The target is the glycine cleavage system H protein from Apibacter, possibly one domain of it, and the binder is a 65-residue minibinder.

Target sequence: MNIPSELLYSSKHIWIKIEGVTAHIGITDYAQKQLGDIIYVDINCIGGKLKIDEVFGTLEAIKTVSDLFMPINGKVLELNQELENLPTLVNTDPYGKGWIIKIELQDTTIDHLFNAEKYKELVN

Starting binder sequence: MSAEEQLKERIEIMRQGRKAGGEAARLLIKAFLRFLRENADNPEFMAVYEKYRDEIFEAIRELRQ

This is the structural model for those sequences.
Amino acid sequence: MNIPSELLYSSKHIWIKIEGVTAHIGITDYAQKQLGDIIYVDINCIGGKLKIDEVFGTLEAIKTVSDLFMPINGKVLELNQELENLPTLVNTDPYGKGWIIKIELQDTTIDHLFNAEKYKELVN
Amino acid sequence: MSAEEQLKERIEIMRQGRKAGGEAARLLIKAFLRFLRENADNPEFMAVYEKYRDEIFEAIRELRQ
């Protein structure tokens, strides 16, 4: 199971890559393995300011619909448009091409997030 | 109607909506996913799903184009 050391993680299996005042967000390798094939990514929050633990969208796999919980306070800037045609990028490249949203940070509240070592403890 | 016949019929409904775009495409996809979830606890159905998996993804992709 791949857990990059440079990312932050939420208890809801969301990874965060902070890049200055913006961040990319997706689901972890653990989460995509639990869900199986992602058939549809349903995001309708572009332009919205969302708080930690607000739902920003859903992933629809064959057996279940999984809510996506905001890991950090942020304004949603972009969706990954490649997921419209190839949603299984979330499965095959969860930390790269399978990113889901890009956000603008609203503040620097990150104390609730896990580093890779702490996240490994959560999923083991 | 068999699980296989039902699945093929639902795939064809999506394919007939190709180039629908926007909200119409989203609604067709959501209806199909509801059908899948209603049958997901049936192992016989899941075997049929695996047989048509690539066709399902192609139909969804065509709907969004």

Every structure and every binding outcome described here is computed, not measured.

### Design 1: p.Ala40Val/p.Arg64Gln

This design changes a loop residue and one in helix 3 of the binder, and it ranks higher than the start, so both edits are carried forward. Val40 still packs against the target's Lys63, as Ala40 did. Arg64 had a salt bridge with the target's Glu84; Gln64 gives that up but keeps a side-chain hydrogen bond to Glu84's backbone and its packing on Tyr40. Binder Arg37 also gains a hydrogen bond to Ala61's backbone. The larger nonpolar Val40 may help, but the two edits are not separated.

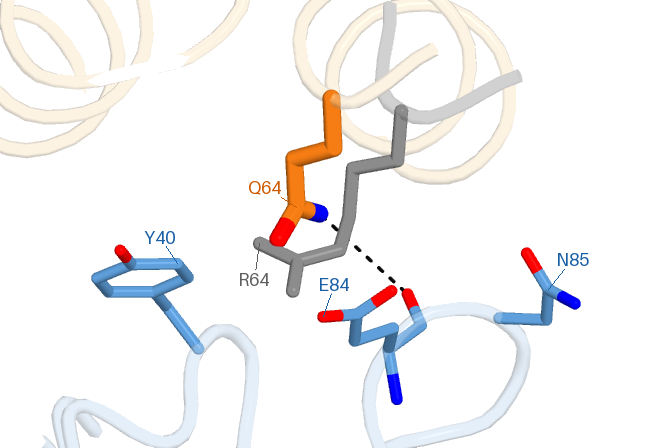
Close-up of p.Arg64Gln near the target's Tyr40, Glu84 and Asn85, with the old side chain gray, the new one orange and the target's residues blue. Only one of the repeated predictions is pictured each time, with dashes for its possible hydrogen bonds; the description keeps to bonds found in a majority of the models.

### Design 2: p.Ile29Leu

With this single helix 2 edit, computed binding stays about level, and the best design so far is kept. Ile29 packs on the target's Tyr40, whereas Leu29 only grazes Ile39. Nearby, binder Arg26 loses its packing on Tyr40, and both Arg26 and Lys30 lose salt bridges with Asp42. The contacts don't explain why so many losses cost so little.

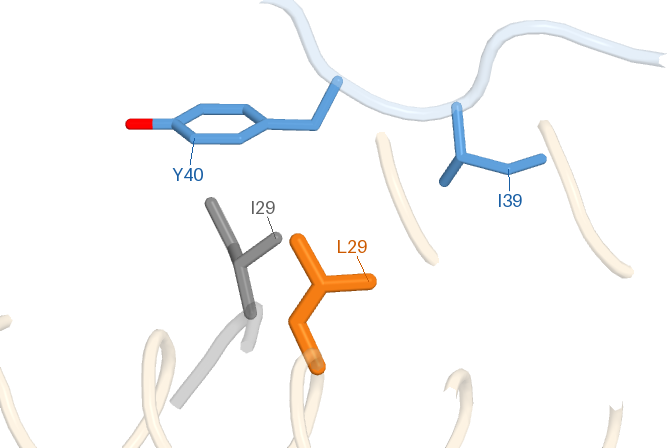
Close-up of p.Ile29Leu near the target's Ile39 and Tyr40.

### Design 3: p.Ile29Ser/p.Tyr49Gln/p.Ile60Ala

Computed binding goes down sharply for this trio, which is set aside. The prediction no longer settles on a reliable docking. In the best design so far, Ile29 packs on the target's Tyr40, Tyr49 packs on Ile62 and hydrogen-bonds to Asp37, and Ile60 lightly touches Ile39. All three edits remove nonpolar or aromatic surface, which probably weakens the packing, though no single one can be blamed.

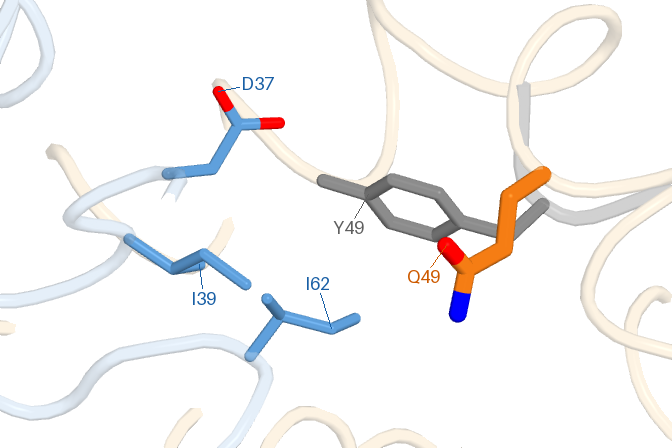
Close-up of p.Tyr49Gln, laid onto the earlier design's pose, near the target's Asp37, Ile39 and Ile62.

### Design 4: p.Arg26Leu/p.Leu36His

Both edits lie in helix 2, and together they rank far lower, so neither is kept. Arg26 forms a salt bridge with the target's Asp42 and packs on Tyr40; Leu36 packs on Ile62. No dependable placement remains to show what replaces these contacts. The likely trouble is a swap of characters: an uncharged residue facing an acid, and a polar one facing an isoleucine.

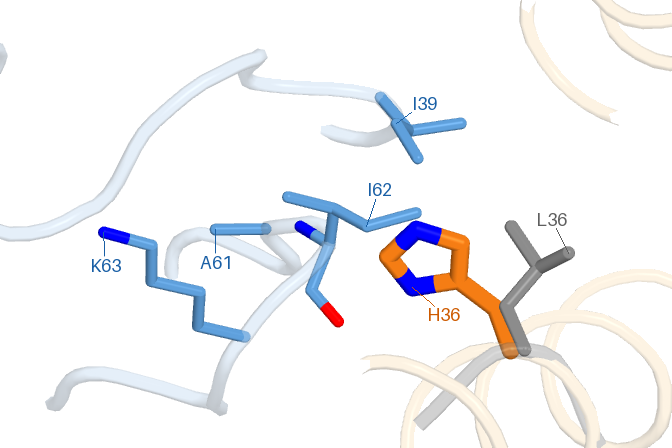
Close-up of p.Leu36His, laid onto the earlier design's pose, near the target's Ile39, Ala61, Ile62 and Lys63.

### Design 5: p.Arg37Leu/p.Ile60Thr

This pair also ranks far lower and is dropped, again without a trustworthy pose. Arg37, in helix 2, makes a salt bridge with the target's Glu60, a hydrogen bond to Ala61's backbone, and packing on Lys63 and Thr64. Ile60, in helix 3, has only a light touch on Ile39. Leucine has no charge to offer Glu60, which may matter most here, but the pair leaves that open.

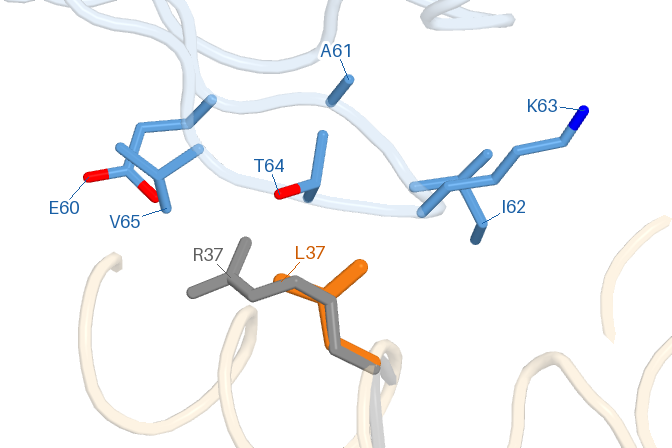
Close-up of p.Arg37Leu, laid onto the earlier design's pose, near the target's Glu60, Ala61, Ile62, Lys63, Thr64 and Val65.

### Design 6: p.Leu36Glu

One edit in helix 2 is enough here to send computed binding down by a large margin, and the best design so far stands. Leu36 packs on the target's Ile62; with Glu36, the predicted docking becomes unreliable. Because nothing else changes, the effect belongs to this position. A negative charge is probably a poor partner for a nonpolar isoleucine.

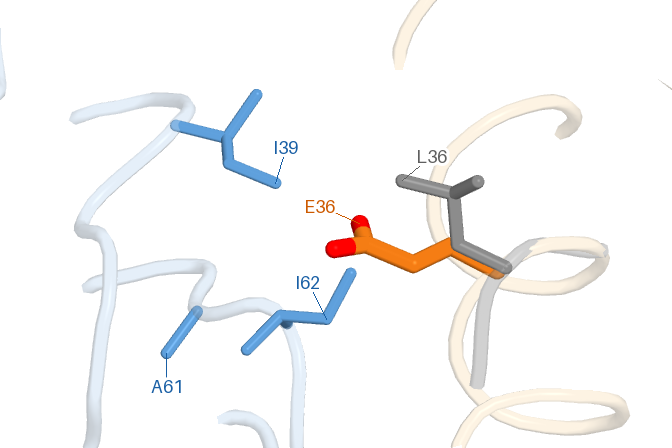
Close-up of p.Leu36Glu, laid onto the earlier design's pose, near the target's Ile39, Ala61 and Ile62.

### Design 7: p.Ile29Tyr/p.Val40Phe

This design ranks far lower and is not carried forward, although its docked pose survives. Tyr29 leaves the target's Tyr40 and instead packs on, and hydrogen-bonds to, Glu60. Phe40 keeps Val40's packing on Lys63. Arg26 and Lys30 lose their salt bridges with Asp42, but Design 2 loses these too without ranking lower, so they are not a sufficient explanation. The added bulk of two aromatic rings may fit poorly.

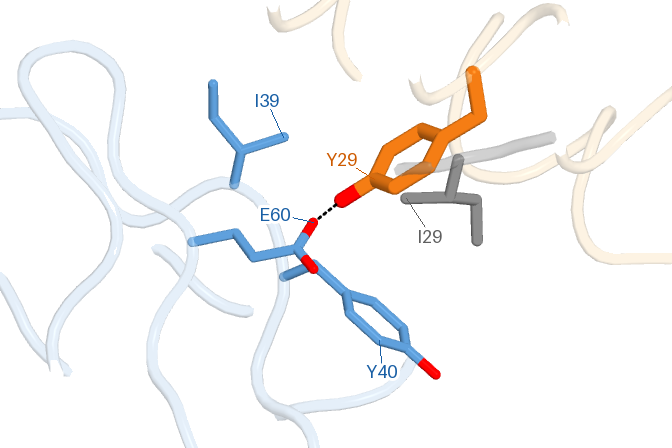
Close-up of p.Ile29Tyr near the target's Ile39, Tyr40 and Glu60.

### Design 8: p.Ile29Val/p.Arg37Asn/p.Phe57His

Here computed binding falls a long way, the pose is lost, and the edits are discarded. They touch three contacts: Ile29 on the target's Tyr40, Arg37 with Glu60 and its neighbors, and Phe57 in helix 3 on Ile39 and Thr88. Asparagine is shorter than arginine and uncharged, so it cannot replace the salt bridge with Glu60. That is a plausible contributor, not a proven one.

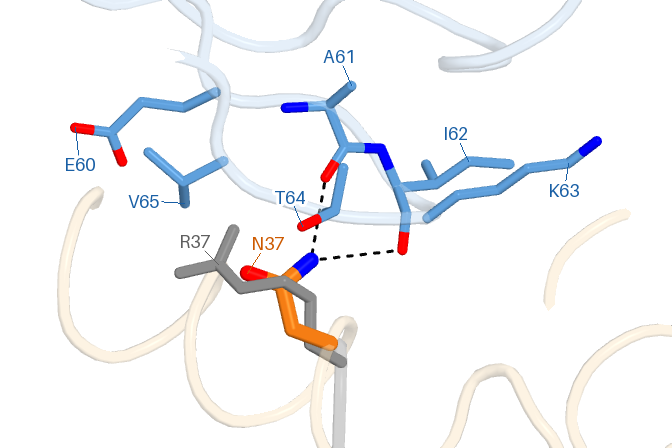
Close-up of p.Arg37Asn near the target's Glu60, Ala61, Ile62, Lys63, Thr64 and Val65.

### Design 9: p.Arg26Lys

Swapping one basic residue for another leaves the ranking essentially unchanged, and the best design so far remains as it is. Lys26 keeps both the salt bridge with the target's Asp42 and the packing on Tyr40. Val40 now also packs on Ile62. Positive charge seems to be what counts at position 26.

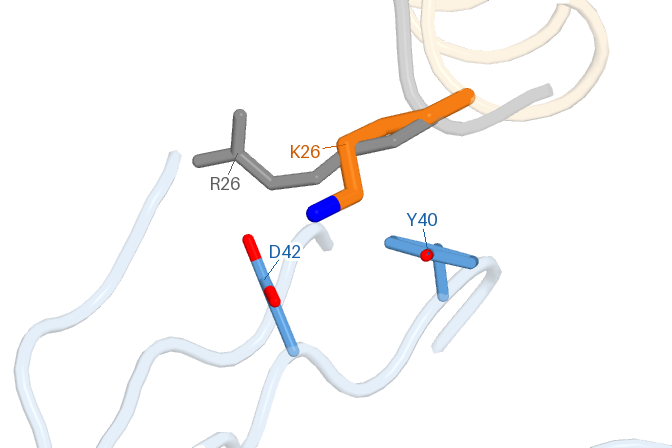
Close-up of p.Arg26Lys near the target's Tyr40 and Asp42.

### Design 10: p.Arg53Tyr/p.Phe57Ile/p.Arg61Thr

These three helix 3 edits rank lower and go no further. Tyr53 loses Arg53's salt bridge with the target's Asp37 and just brushes Thr88. Ile57 still packs on Ile39 but trades Thr88 for Pro87. Thr61 keeps packing on Asn85, while its side-chain hydrogen bond moves from Asn85's backbone to Glu84's, where Gln64 loses its own. The missing charge opposite Asp37 is a likely cost, though the edits are not isolated.

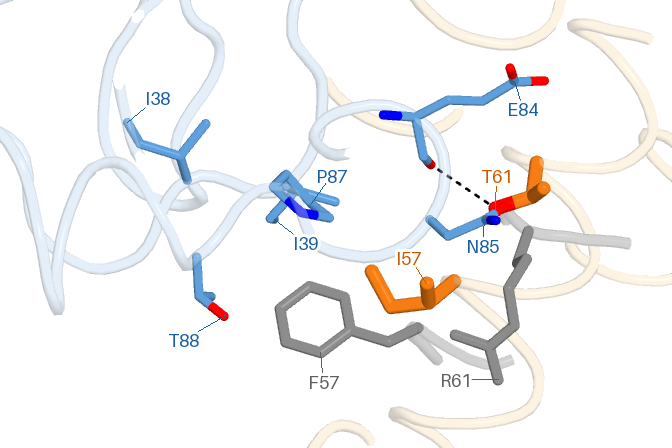
Close-up of p.Phe57Ile and p.Arg61Thr near the target's Ile38, Ile39, Glu84, Asn85, Pro87 and Thr88.

### Design 11: p.Arg53Gln/p.Ile60Thr

Computed binding goes down for this pair, and the best design so far is retained. Gln53 can hydrogen-bond to the target's Asp37 but, being uncharged, cannot form Arg53's salt bridge, which may explain the drop. Thr60 touches Ile39 as lightly as Ile60 did. The pose holds, so Thr60 alone seems an unlikely cause of the collapse in Design 5.

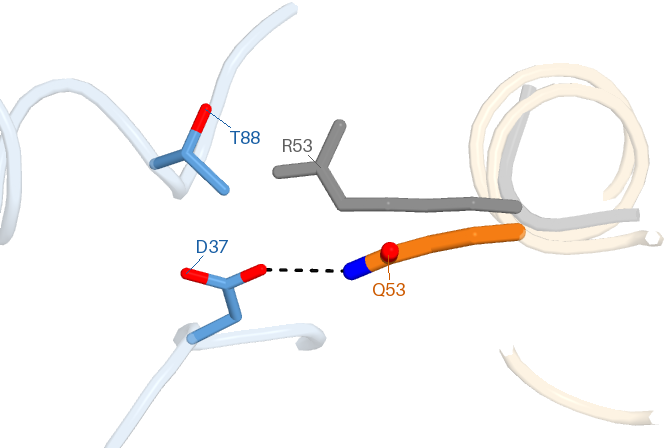
Close-up of p.Arg53Gln near the target's Asp37 and Thr88.

### Design 12: p.Leu36Met/p.Ile60Met/p.Arg61Met

Three methionines together rank far lower, and none is kept. Met36 still packs on the target's Ile62, and Met60 even gains packing on Ile39. Met61 stays against Asn85 but loses the hydrogen bond to its backbone. These contacts don't account for so large a fall.

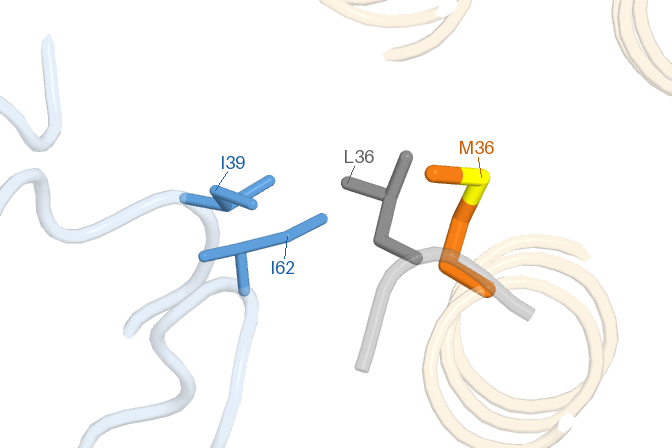
Close-up of p.Leu36Met near the target's Ile39 and Ile62.

### Design 13: p.Phe57Tyr

This lone helix 3 edit ranks far higher and becomes the best design so far. Phe57 packs on the target's Ile39 and Thr88. Tyr57 keeps those contacts, adds Ile38 and Pro87, and makes a side-chain hydrogen bond to Ile38's backbone. Elsewhere, Val40 gains Ile62, while Arg26 loses Tyr40 and Arg37 loses two contacts. Tyrosine probably helps by keeping the aromatic ring and adding a polar hydroxyl.

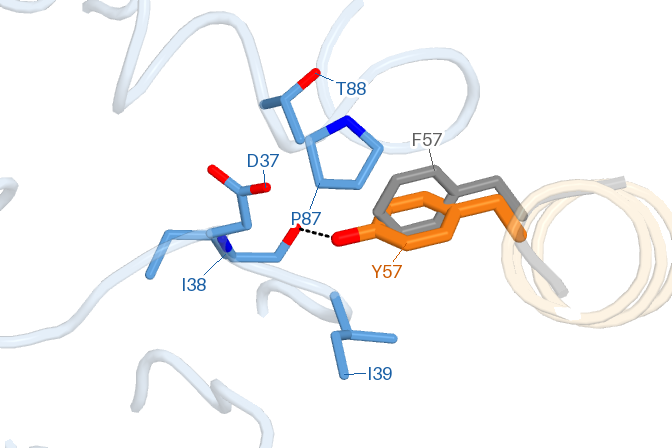
Close-up of p.Phe57Tyr near the target's Asp37, Ile38, Ile39, Pro87 and Thr88.

### Design 14: p.Arg10Gly/p.Arg26Lys/p.Arg53Lys

Against the new best, this trio ranks lower and is left behind. Position 10, in helix 1, has no steady target contact before or after. Lys26 keeps the salt bridge with the target's Asp42. Lys53 only skims Asp37, losing Arg53's salt bridge. Since p.Arg26Lys is neutral in Design 9, one or both of the other edits more likely carry the cost.

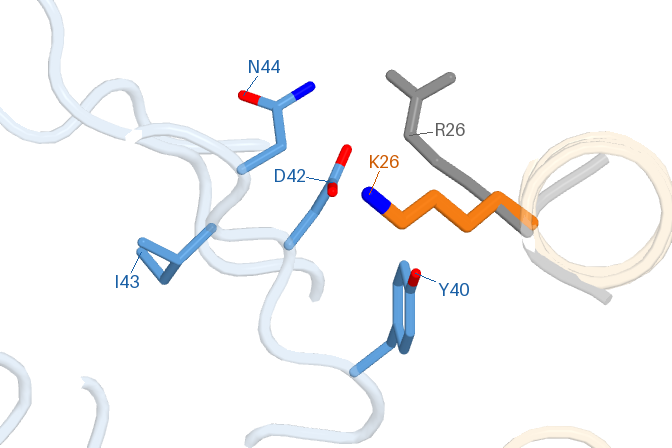
Close-up of p.Arg26Lys near the target's Tyr40, Asp42, Ile43 and Asn44.

### Design 15: p.Lys30Arg/p.Tyr49His/p.Tyr57His

Computed binding drops steeply, no dependable pose remains, and the edits are rejected. Lys30 makes salt bridges with the target's Asp42 and Glu60, Tyr49 packs on Ile62, and Tyr57 holds the Ile38, Ile39, Pro87 and Thr88 patch. Histidine is smaller and more polar than tyrosine, so losing two tyrosines may be the main harm, but the trio cannot settle it.

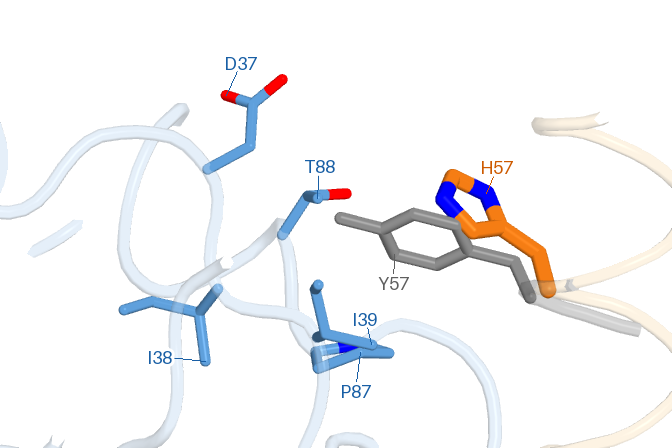
Close-up of p.Tyr57His, laid onto the earlier design's pose, near the target's Asp37, Ile38, Ile39, Pro87 and Thr88.

### Design 16: p.Ala24Lys/p.Arg26Lys/p.Leu33Ala

All three edits are in helix 2; the design ranks higher, and they are carried forward. Lys24 has no steady target contact, like Ala24. Lys26 keeps its salt bridge with the target's Asp42 and packs on Tyr40. Ala33 retains only Ile39, giving up Tyr40 and Glu60. Meanwhile Lys30 packs on Tyr40 and Glu60, though it loses its salt bridge with Glu60, and Leu36 gains Ile39. The smaller Ala33 may make room for these neighbors; the credit remains shared.

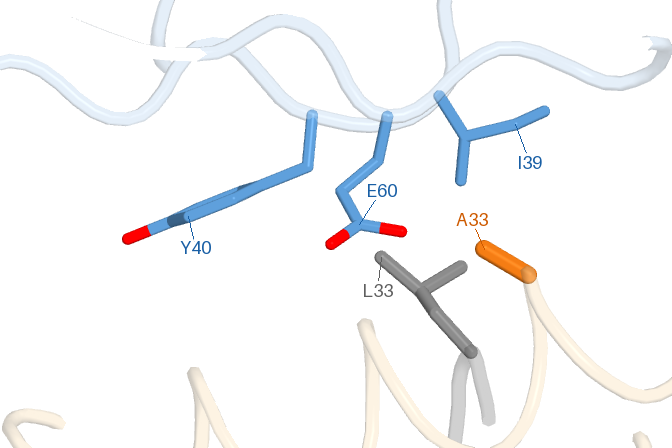
Close-up of p.Leu33Ala near the target's Ile39, Tyr40 and Glu60.

### Design 17: p.Arg61Ala

Trimming this helix 3 residue makes next to no difference to computed binding, so the best design so far stays. Ala61 still packs on the target's Asn85 but loses Arg61's hydrogen bond to the backbone there. That bond apparently adds little to the prediction.

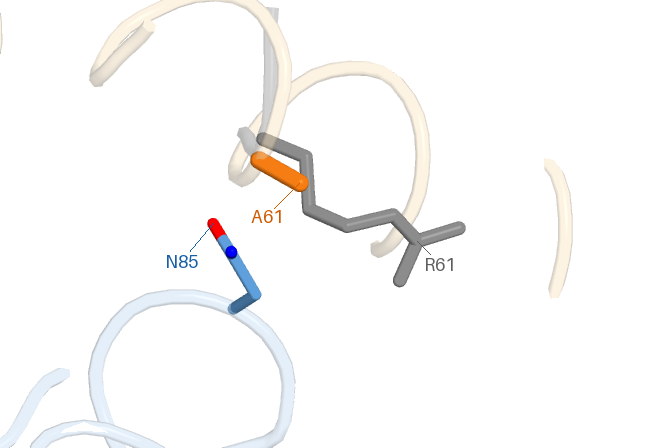
Close-up of p.Arg61Ala near the target's Asn85.

### The best design and what this target wants

Design 16 is the overall best and ranks far higher than the start.

Final binder sequence: MSAEEQLKERIEIMRQGRKAGGEKAKLLIKAFARFLRENVDNPEFMAVYEKYRDEIYEAIRELQQ

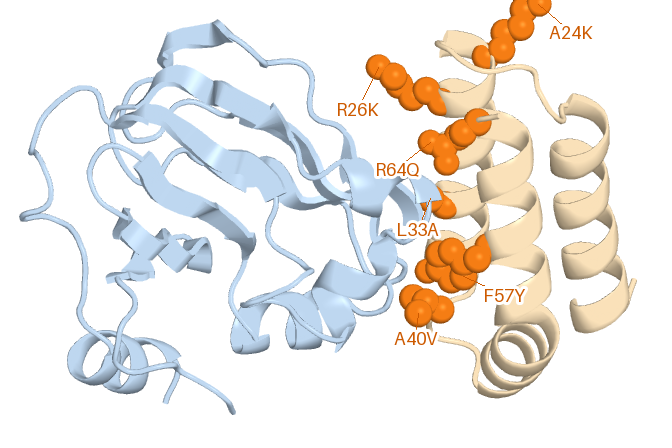
The whole final complex, with the target pale blue, the binder pale orange and the side chains that differ from the start shown as orange spheres.

The predictions favor a binder that pairs nonpolar and aromatic packing with well-placed positive charge. The clearest lesson is at position 57, where tyrosine suits the target's Ile38, Ile39, Pro87 and Thr88 better than phenylalanine. Isoleucine and histidine there appear only in lower-ranked groups of edits. Position 36 calls for leucine against Ile39 and Ile62: glutamate alone ruins the prediction, and histidine and methionine both appear in designs that fall far.

The target's acids favor basic partners. Position 26 accepts arginine or lysine opposite Asp42. Arginine looks best at 37, facing Glu60, and at 53, facing Asp37; every replacement tried there sits in a lower-ranked design, though always beside other edits. Lysine at 30 serves Asp42, and its one replacement, arginine, is not tested alone.

Tyrosine at 49 is worth keeping, with the same caution. Position 29 takes isoleucine or leucine equally well, while serine, tyrosine and valine occur only in poor combinations. Valine at 40, glutamine at 64 and alanine at 33 belong to improved designs, but their separate contributions are unknown. Position 61 tolerates alanine.

What to avoid, then, is negative charge at 36, and probably the loss of positive charge at 37 or 53. One loose end is the binder's Glu50, which sits near the target's Asp37 with the same charge and is never varied.